# Side-chain substitutions in a nanobody directed at the MPN domain of FN0909

The target is the MPN domain of UPF0758 protein FN0909 from Fusobacterium nucleatum subsp. nucleatum, and the binder is a nanobody (VHH).

Target sequence: KISNKDILLKYLRNKIGYEEIEKFYVIYLSSSNEVIEFEENSVGTLDRSSVYPREIYKKVINLNAKSIILAHNHPSDNITPSKSDIELTNEIAKGLKNFGALLIEHIIITKNSYFSFLEEGLI

Starting nanobody: EVQLVESGGGLVKPGGSLRLSCAASGFTVSRASMAWFRQAPGKEREFVSAISSRLRIYYVDSVKGRFTISRDNAKNSLYLQMNSLRAEDTAVYYCAATIPVEGTFYLTKYWGQGTLVTVSS

Backbone model:
Amino acid sequence: KISNKDILLKYLRNKIGYEEIEKFYVIYLSSSNEVIEFEENSVGTLDRSSVYPREIYKKVINLNAKSIILAHNHPSDNITPSKSDIELTNEIAKGLKNFGALLIEHIIITKNSYFSFLEEGLI
Amino acid sequence: EVQLVESGGGLVKPGGSLRLSCAASGFTVSRASMAWFRQAPGKEREFVSAISSRLRIYYVDSVKGRFTISRDNAKNSLYLQMNSLRAEDTAVYYCAATIPVEGTFYLTKYWGQGTLVTVSS
Repeated sequence: KISNKDILLKYLRNKIGYEEIEKFYVIYLSSSNEVIEFEENSVGTLDRSSVYPREIYKKVINLNAKSIILAHNHPSDNITPSKSDIELTNEIAKGLKNFGALLIEHIIITKNSYFSFLEEGLI
Repeated sequence: EVQLVESGGGLVKPGGSLRLSCAASGFTVSRASMAWFRQAPGKEREFVSAISSRLRIYYVDSVKGRFTISRDNAKNSLYLQMNSLRAEDTAVYYCAATIPVEGTFYLTKYWGQGTLVTVSS
């Protein structure tokens, strides 16, 4: 159960905060905020263009997820979201509403810091 | 009680300009992340621009270079200067505030009622 942002941040930093390649994660949550699935959605040198919103929506439907959390790392230790990060986040947030689901957070994690789309007002 | 009241919407021709205002009460805008969202007819509300409590400024790509977000701490207000308006900018524009709950790690989000911007020839 994801009940605490500090727990999530520690997990993400340990899991992907020190990676030398960008990795993208999707966390699918039930209506009670229990994790249904925690999925790594990109590998290797692939950029964010390899993240396919249609596949995320498919899993939301199949898992009967009520919300998701997005997360990825920046190997450069720069927490600033890219143009692609903002556009992808907007696209996914809009699409999820069509399926009765919500994007509740997008975290960019680095070894020393993090960026929260929710805290910064982008979602 | 937190309130956000948008104003400045209206009808404008393509290429024109409008300045939206959002008067905030019940909190200090400098301690919040402030944002503009918009909802076009028949579509979901989408992010437009934000100025965070840390003074970081963000824009969705479709408005970058045409829209400028700003705030006036003395007037406790948020603004959106919209230039070079296009038909696709037609929407109800909403002011939003993300405010930390004092003494916790929780955040609360507040929305205004919206102001209509129509861009047509």

Numbering is sequential along each chain, with no antibody scheme applied. The site centres on the target's C-terminal residues, where acidic E119 and E120 lie among hydrophobic L118, L122 and I123. The nanobody's CDR loops gather around the glutamates, while its framework reaches a lysine-rich helical stretch from target K83 to K97.

All structures and binding outcomes here are predicted rather than measured. Each trial modifies the baseline, meaning the best design so far, and substitutions always refer to the binder.

## Trial 1: S33N

S33N, in CDR1, is predicted to weaken binding greatly. The serine hydrogen-bonds to the backbone of target E119 and rests against E120, whereas the variant cannot be placed reliably. Asparagine may be too large for so close an approach.

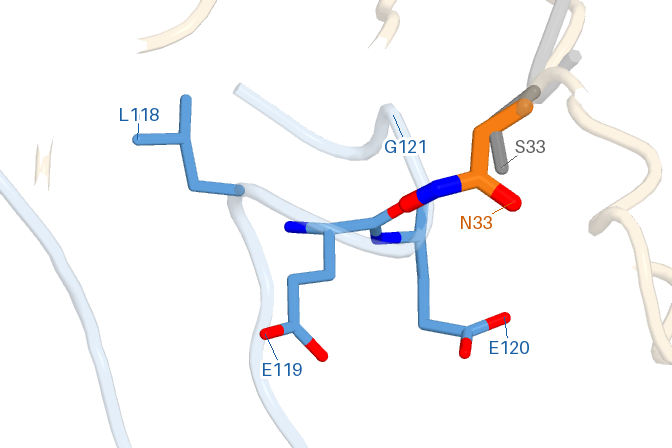
S33N beside target L118, E119, E120 and G121, with the old side chain gray, the new one orange and target residues blue. The close-ups each come from a single predicted structure, whose polar contacts are dashed; a bond that most other predictions lack is treated as absent in the text.

## Trial 2: R56I, Y58P and Y59G

Together, the CDR2 substitutions R56I, Y58P and Y59G score far below the baseline. Binder Y58 lies against target P81, F115, E120 and L122 and hydrogen-bonds to E120, while binder R56 and Y59 only graze the surface. No dependable complex emerges. Losing the Y58 ring is a plausible cause, though it is not isolated.

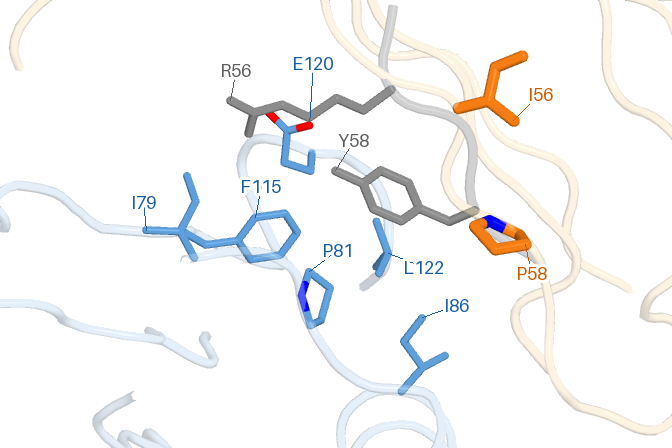
Y58P and R56I, overlaid on the baseline pose, with target I79, P81, F115, E120 and L122.

## Trial 3: Y58L and L107R

Pairing Y58L with L107R in CDR3 is expected to reduce affinity. Leucine cannot supply the tyrosine's hydrogen bond to target E120, and arginine replaces a nonpolar contact with target E119. The variant's placement is uncertain, and either change could be responsible.

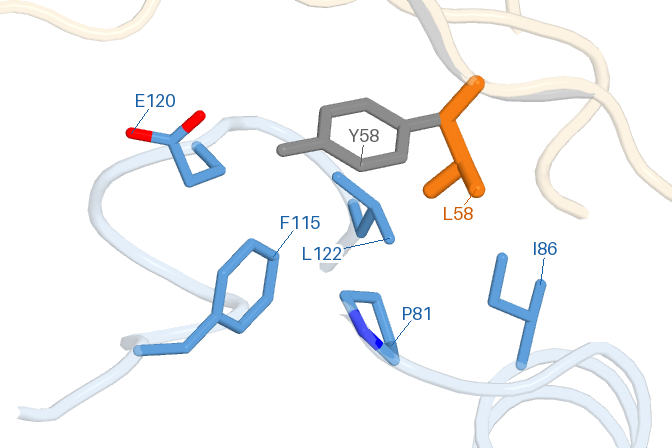
Y58L, overlaid on the baseline pose, with target P81, F115, E120 and L122.

## Trial 4: S52E, Y58F and T98V

The combination of S52E, Y58F and T98V is predicted to be very harmful. It removes two CDR2 hydroxyls that bond to target E120 and introduces a carboxylate that might repel it. Binder T98, in CDR3, has only marginal contacts to lose. Without a trustworthy model of the complex, this explanation remains tentative.

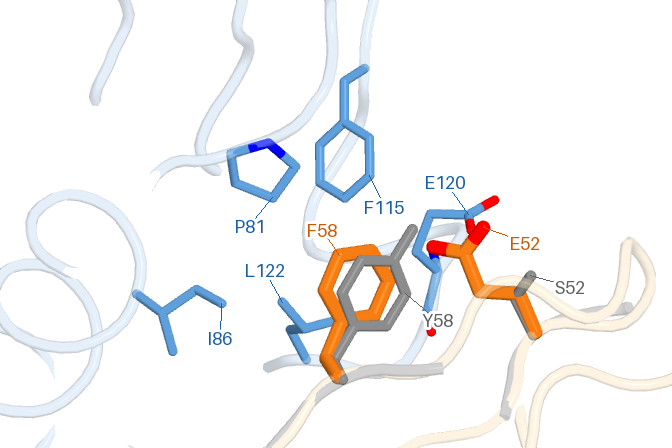
Y58F and S52E, superimposed on the baseline pose, near target P81, F115, E120 and L122.

## Trial 5: Y58H

Y58H alone is predicted to be harmless but offers no advantage, so tyrosine stays. Histidine keeps the hydrogen bond to target E120 and the packing against F115 and L122, although packing against P81 and E120 lapses. Among other shifts, binder R54 gains a hydrogen bond to target Y114, and binder E46 loses its salt bridge to target K94. A ring that can donate a hydrogen bond appears sufficient here.

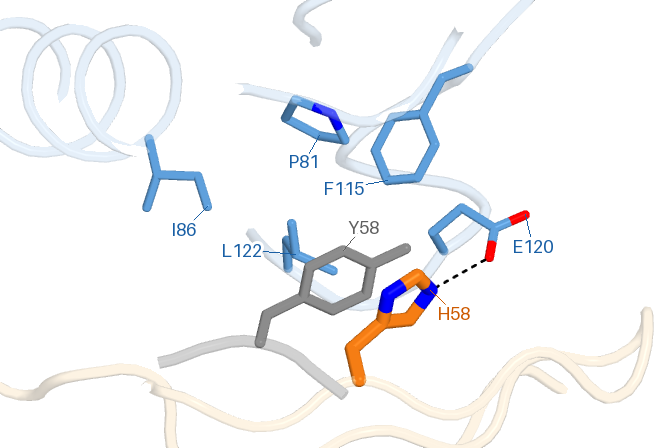
Y58H among target P81, I86, F115, E120 and L122.

## Trial 6: L107V

L107V scores above the baseline and is carried forward. The side chain's packing moves from target E119 to L118. Valine probably finds a more compatible partner in that leucine than the original residue has in a charged glutamate.

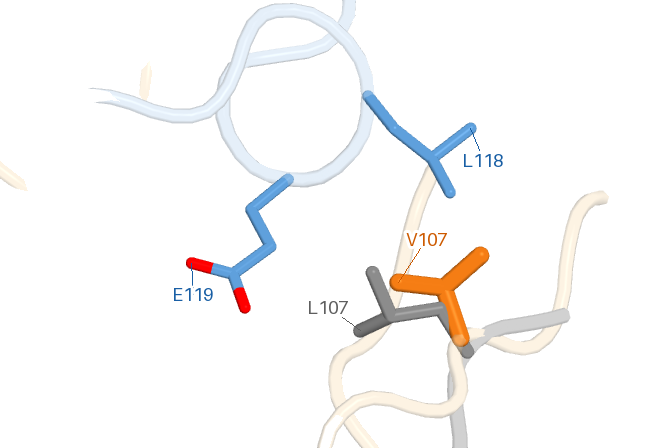
L107V with target L118 and E119.

## Trial 7: S33A and T98V

Weaker binding is predicted for S33A with T98V. Alanine still touches target E120 but has no hydroxyl for the E119 backbone, while binder position 98 remains peripheral. The missing hydrogen bond is the likelier cause, although the two changes are not separated.

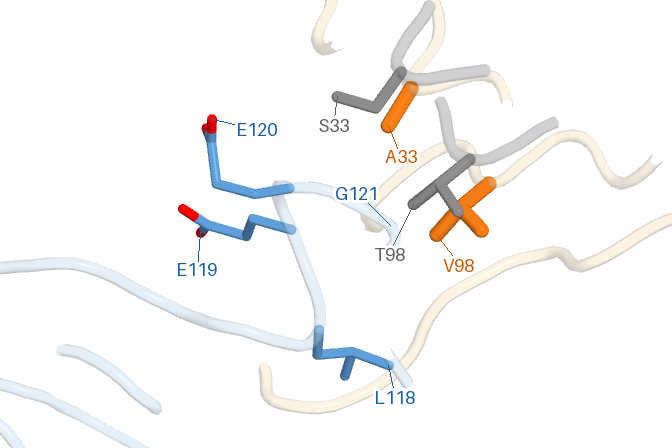
S33A and T98V beside target L118, E119, E120 and G121.

## Trial 8: T104V and F105D

T104V and F105D, both in CDR3, are expected to enhance affinity as a pair, and they enter the baseline. Binder position 105 trades packing against target K5 for a hydrogen bond to the backbone of target D6, despite their like charges. Binder V104 makes no lasting contact, while binder K109 picks up packing against target I123. These gains may outweigh the repulsion, but neither substitution can be credited alone.

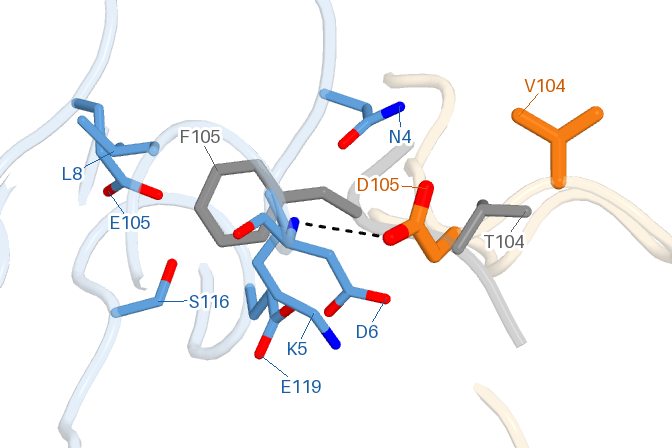
F105D and T104V near target N4, K5, D6 and E119.

## Trial 9: Y106I

Y106I, in CDR3, scores below the baseline. Neither side chain contacts the target consistently, so direct contacts do not explain the result. Binder K109 loses its packing against target I123, which may reflect a change in loop shape.

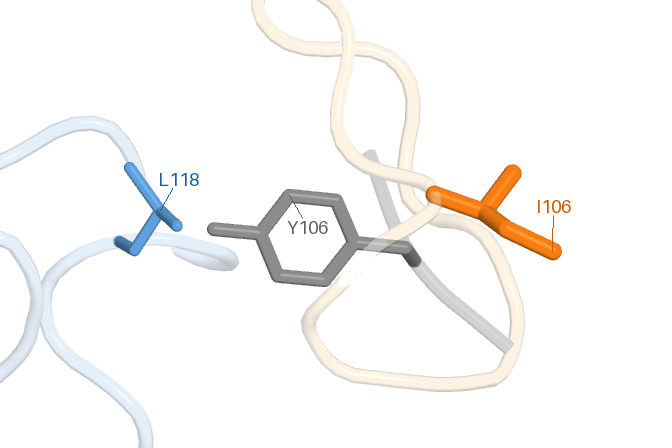
Y106I with target L118.

## Trial 10: A50H, R54K and K109I

A large loss of affinity is predicted for A50H, R54K and K109I together. In CDR2, histidine adds bulk near target G121, and lysine replaces an arginine able to pair with target E120. In CDR3, isoleucine lacks the amine suited to bonding with the backbone of target I123. The variant has no convincing binding geometry, and the contributions cannot be separated.

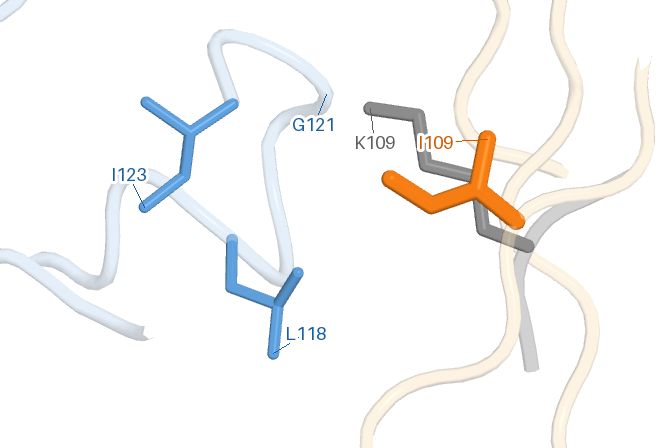
K109I, overlaid on the baseline pose, with target L118, G121 and I123.

## Trial 11: S52Y and V107R

S52Y with V107R scores far below the baseline. Binder S52 hydrogen-bonds to target E120, and binder V107 rests against target L118, but the contacts of their replacements cannot be assigned. Tyrosine may crowd the glutamate, and arginine may suit the leucine poorly.

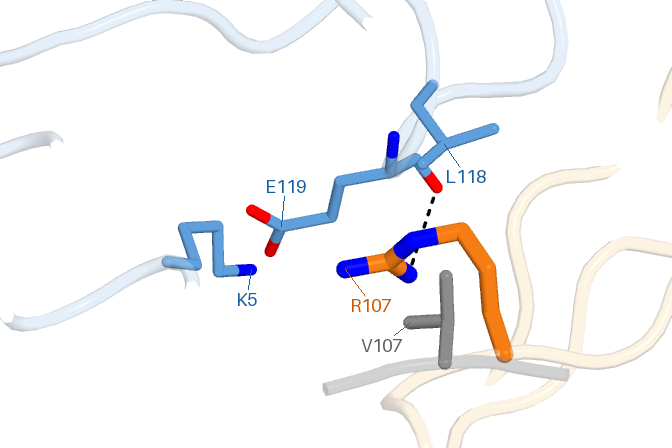
V107R near target K5, L118 and E119.

## Trial 12: V29F, Y106E and V107Y

V29F, Y106E and V107Y are jointly predicted to strengthen binding, and all three are retained. Binder Y107 exchanges valine's contact with target L118 for both packing and a hydrogen bond at target E119. Binder positions 29, in CDR1, and 106 have no persistent contacts before or after. The tyrosine offers the most visible explanation, but indirect effects of the others remain possible.

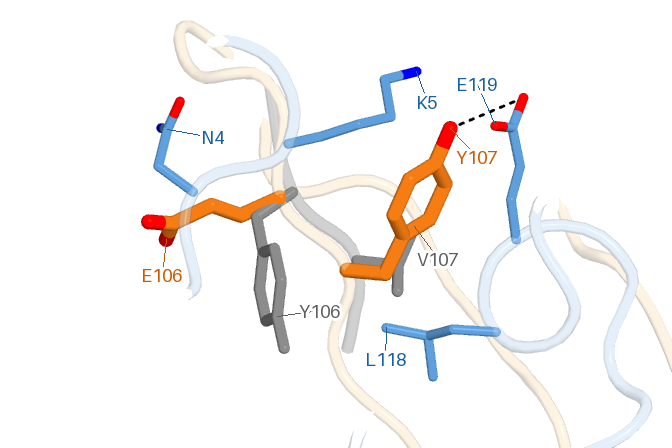
V107Y and Y106E with target N4, K5, L118 and E119.

## Trial 13: S33K and Y107H

Introducing S33K and Y107H is expected to reduce affinity sharply. Lysine forms a salt bridge with target E120, yet both substituted positions lose their hydrogen bonds to target E119, and binder S52 loses its hold on E120. A new charge pair apparently cannot compensate for the disrupted network.

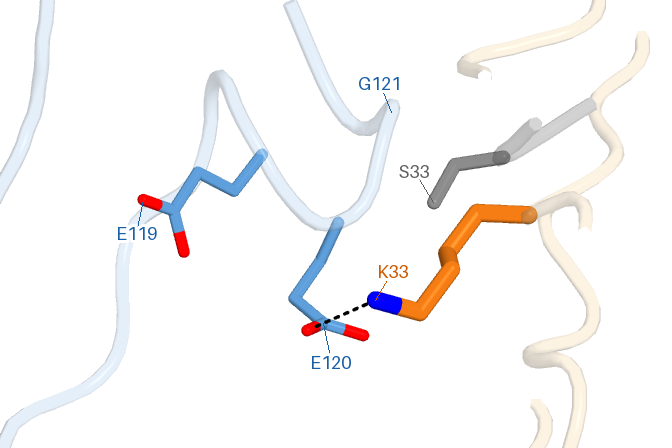
S33K beside target E119, E120 and G121.

## Trial 14: S33Y

On its own, S33Y is predicted to be severely harmful. The serine that bonds to the backbone of target E119 is gone, and no reliable arrangement is found. Tyrosine also has a hydroxyl, but presumably carries it too far out on too bulky a side chain.

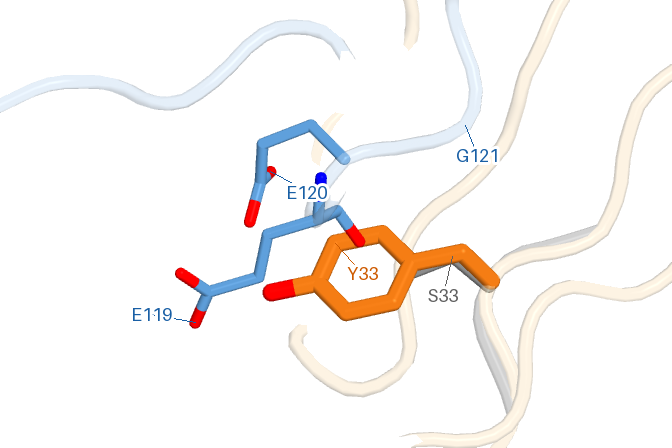
S33Y, superimposed on the baseline pose, with target E119, E120 and G121.

## Trial 15: Y59F

Y59F scores about level with the baseline and is not adopted. Either ring merely brushes target I86, suggesting that the hydroxyl is dispensable. Binder R54 gains salt bridges to target E119 and E120 without evident benefit.

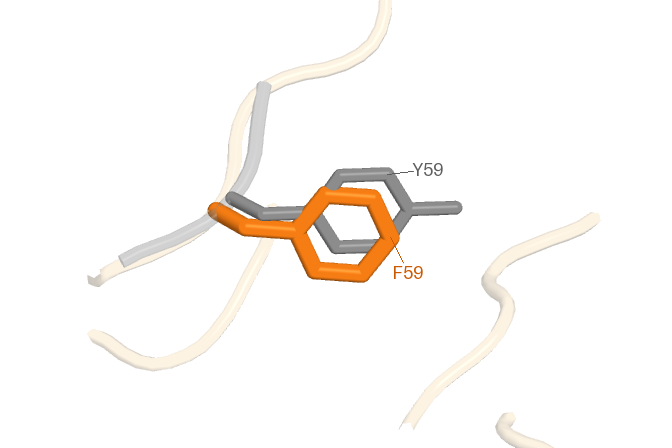
Y59F, with no target residue near enough to be drawn.

## Trial 16: T98Y

T98Y is predicted to weaken binding substantially. In this baseline, threonine rests against target L118. Tyrosine keeps that contact, reaches target G121 and I123, and hydrogen-bonds to the I123 backbone, but binder K109 loses its packing there. The ring may crowd the target's terminus despite the added contacts.

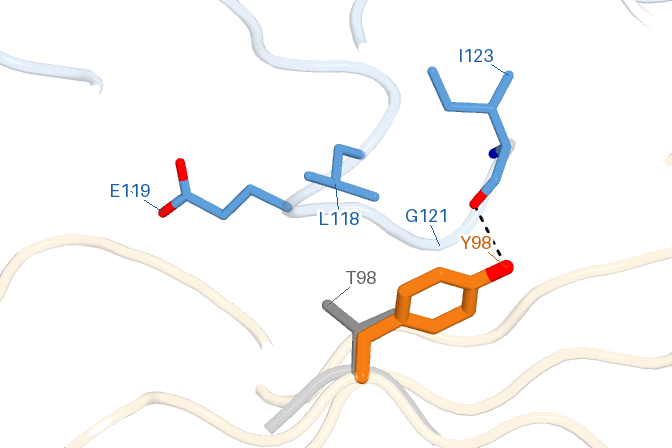
T98Y among target L118, E119, G121 and I123.

## The design with V29F, T104V, F105D, Y106E and L107Y

The best design is that of trial 12, which scores far above the starting nanobody and has a confidently modelled interface.

Final sequence: EVQLVESGGGLVKPGGSLRLSCAASGFTFSRASMAWFRQAPGKEREFVSAISSRLRIYYVDSVKGRFTISRDNAKNSLYLQMNSLRAEDTAVYYCAATIPVEGVDEYTKYWGQGTLVTVSS

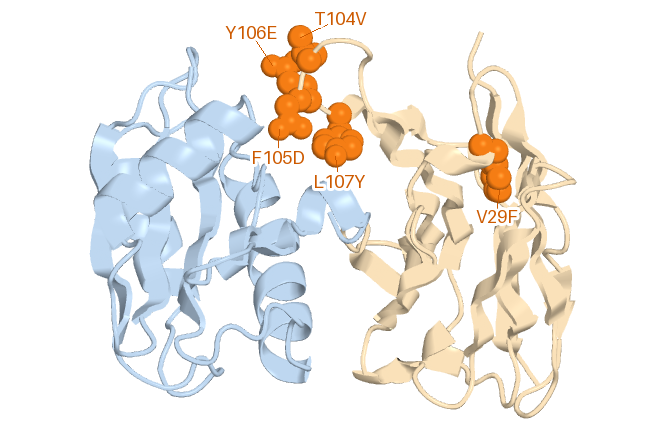
The final complex, with the target pale blue, the binder pale orange and side chains that differ from the start as orange spheres.

## What the target asks of a binder

The predictions favor closely fitted hydrogen-bond donors around target E119 and E120. On the binder, this means serine at 33, probably serine at 52, and a hydrogen-bonding ring, tyrosine or histidine, at 58. At 107, they favor valine against target L118 or, in the best combination, tyrosine against target E119.

They also favor a compact residue at binder position 98 and, on evidence from combined changes, binder D105 near target K5 and D6, and binder K109 at target I123. In the modelled framework, F37 and F47 cover hydrophobic target residues, while E46 and D61 pair with target lysines, although no trial varies these positions.

The predictions disfavor enlarging binder S33, placing tyrosine at 98 or putting isoleucine at 106. Combinations that enlarge S52, remove the donor at 58 or put arginine at 107 also fare poorly. An added contact appears to be of little value when it disturbs those already made with the target's C-terminal residues.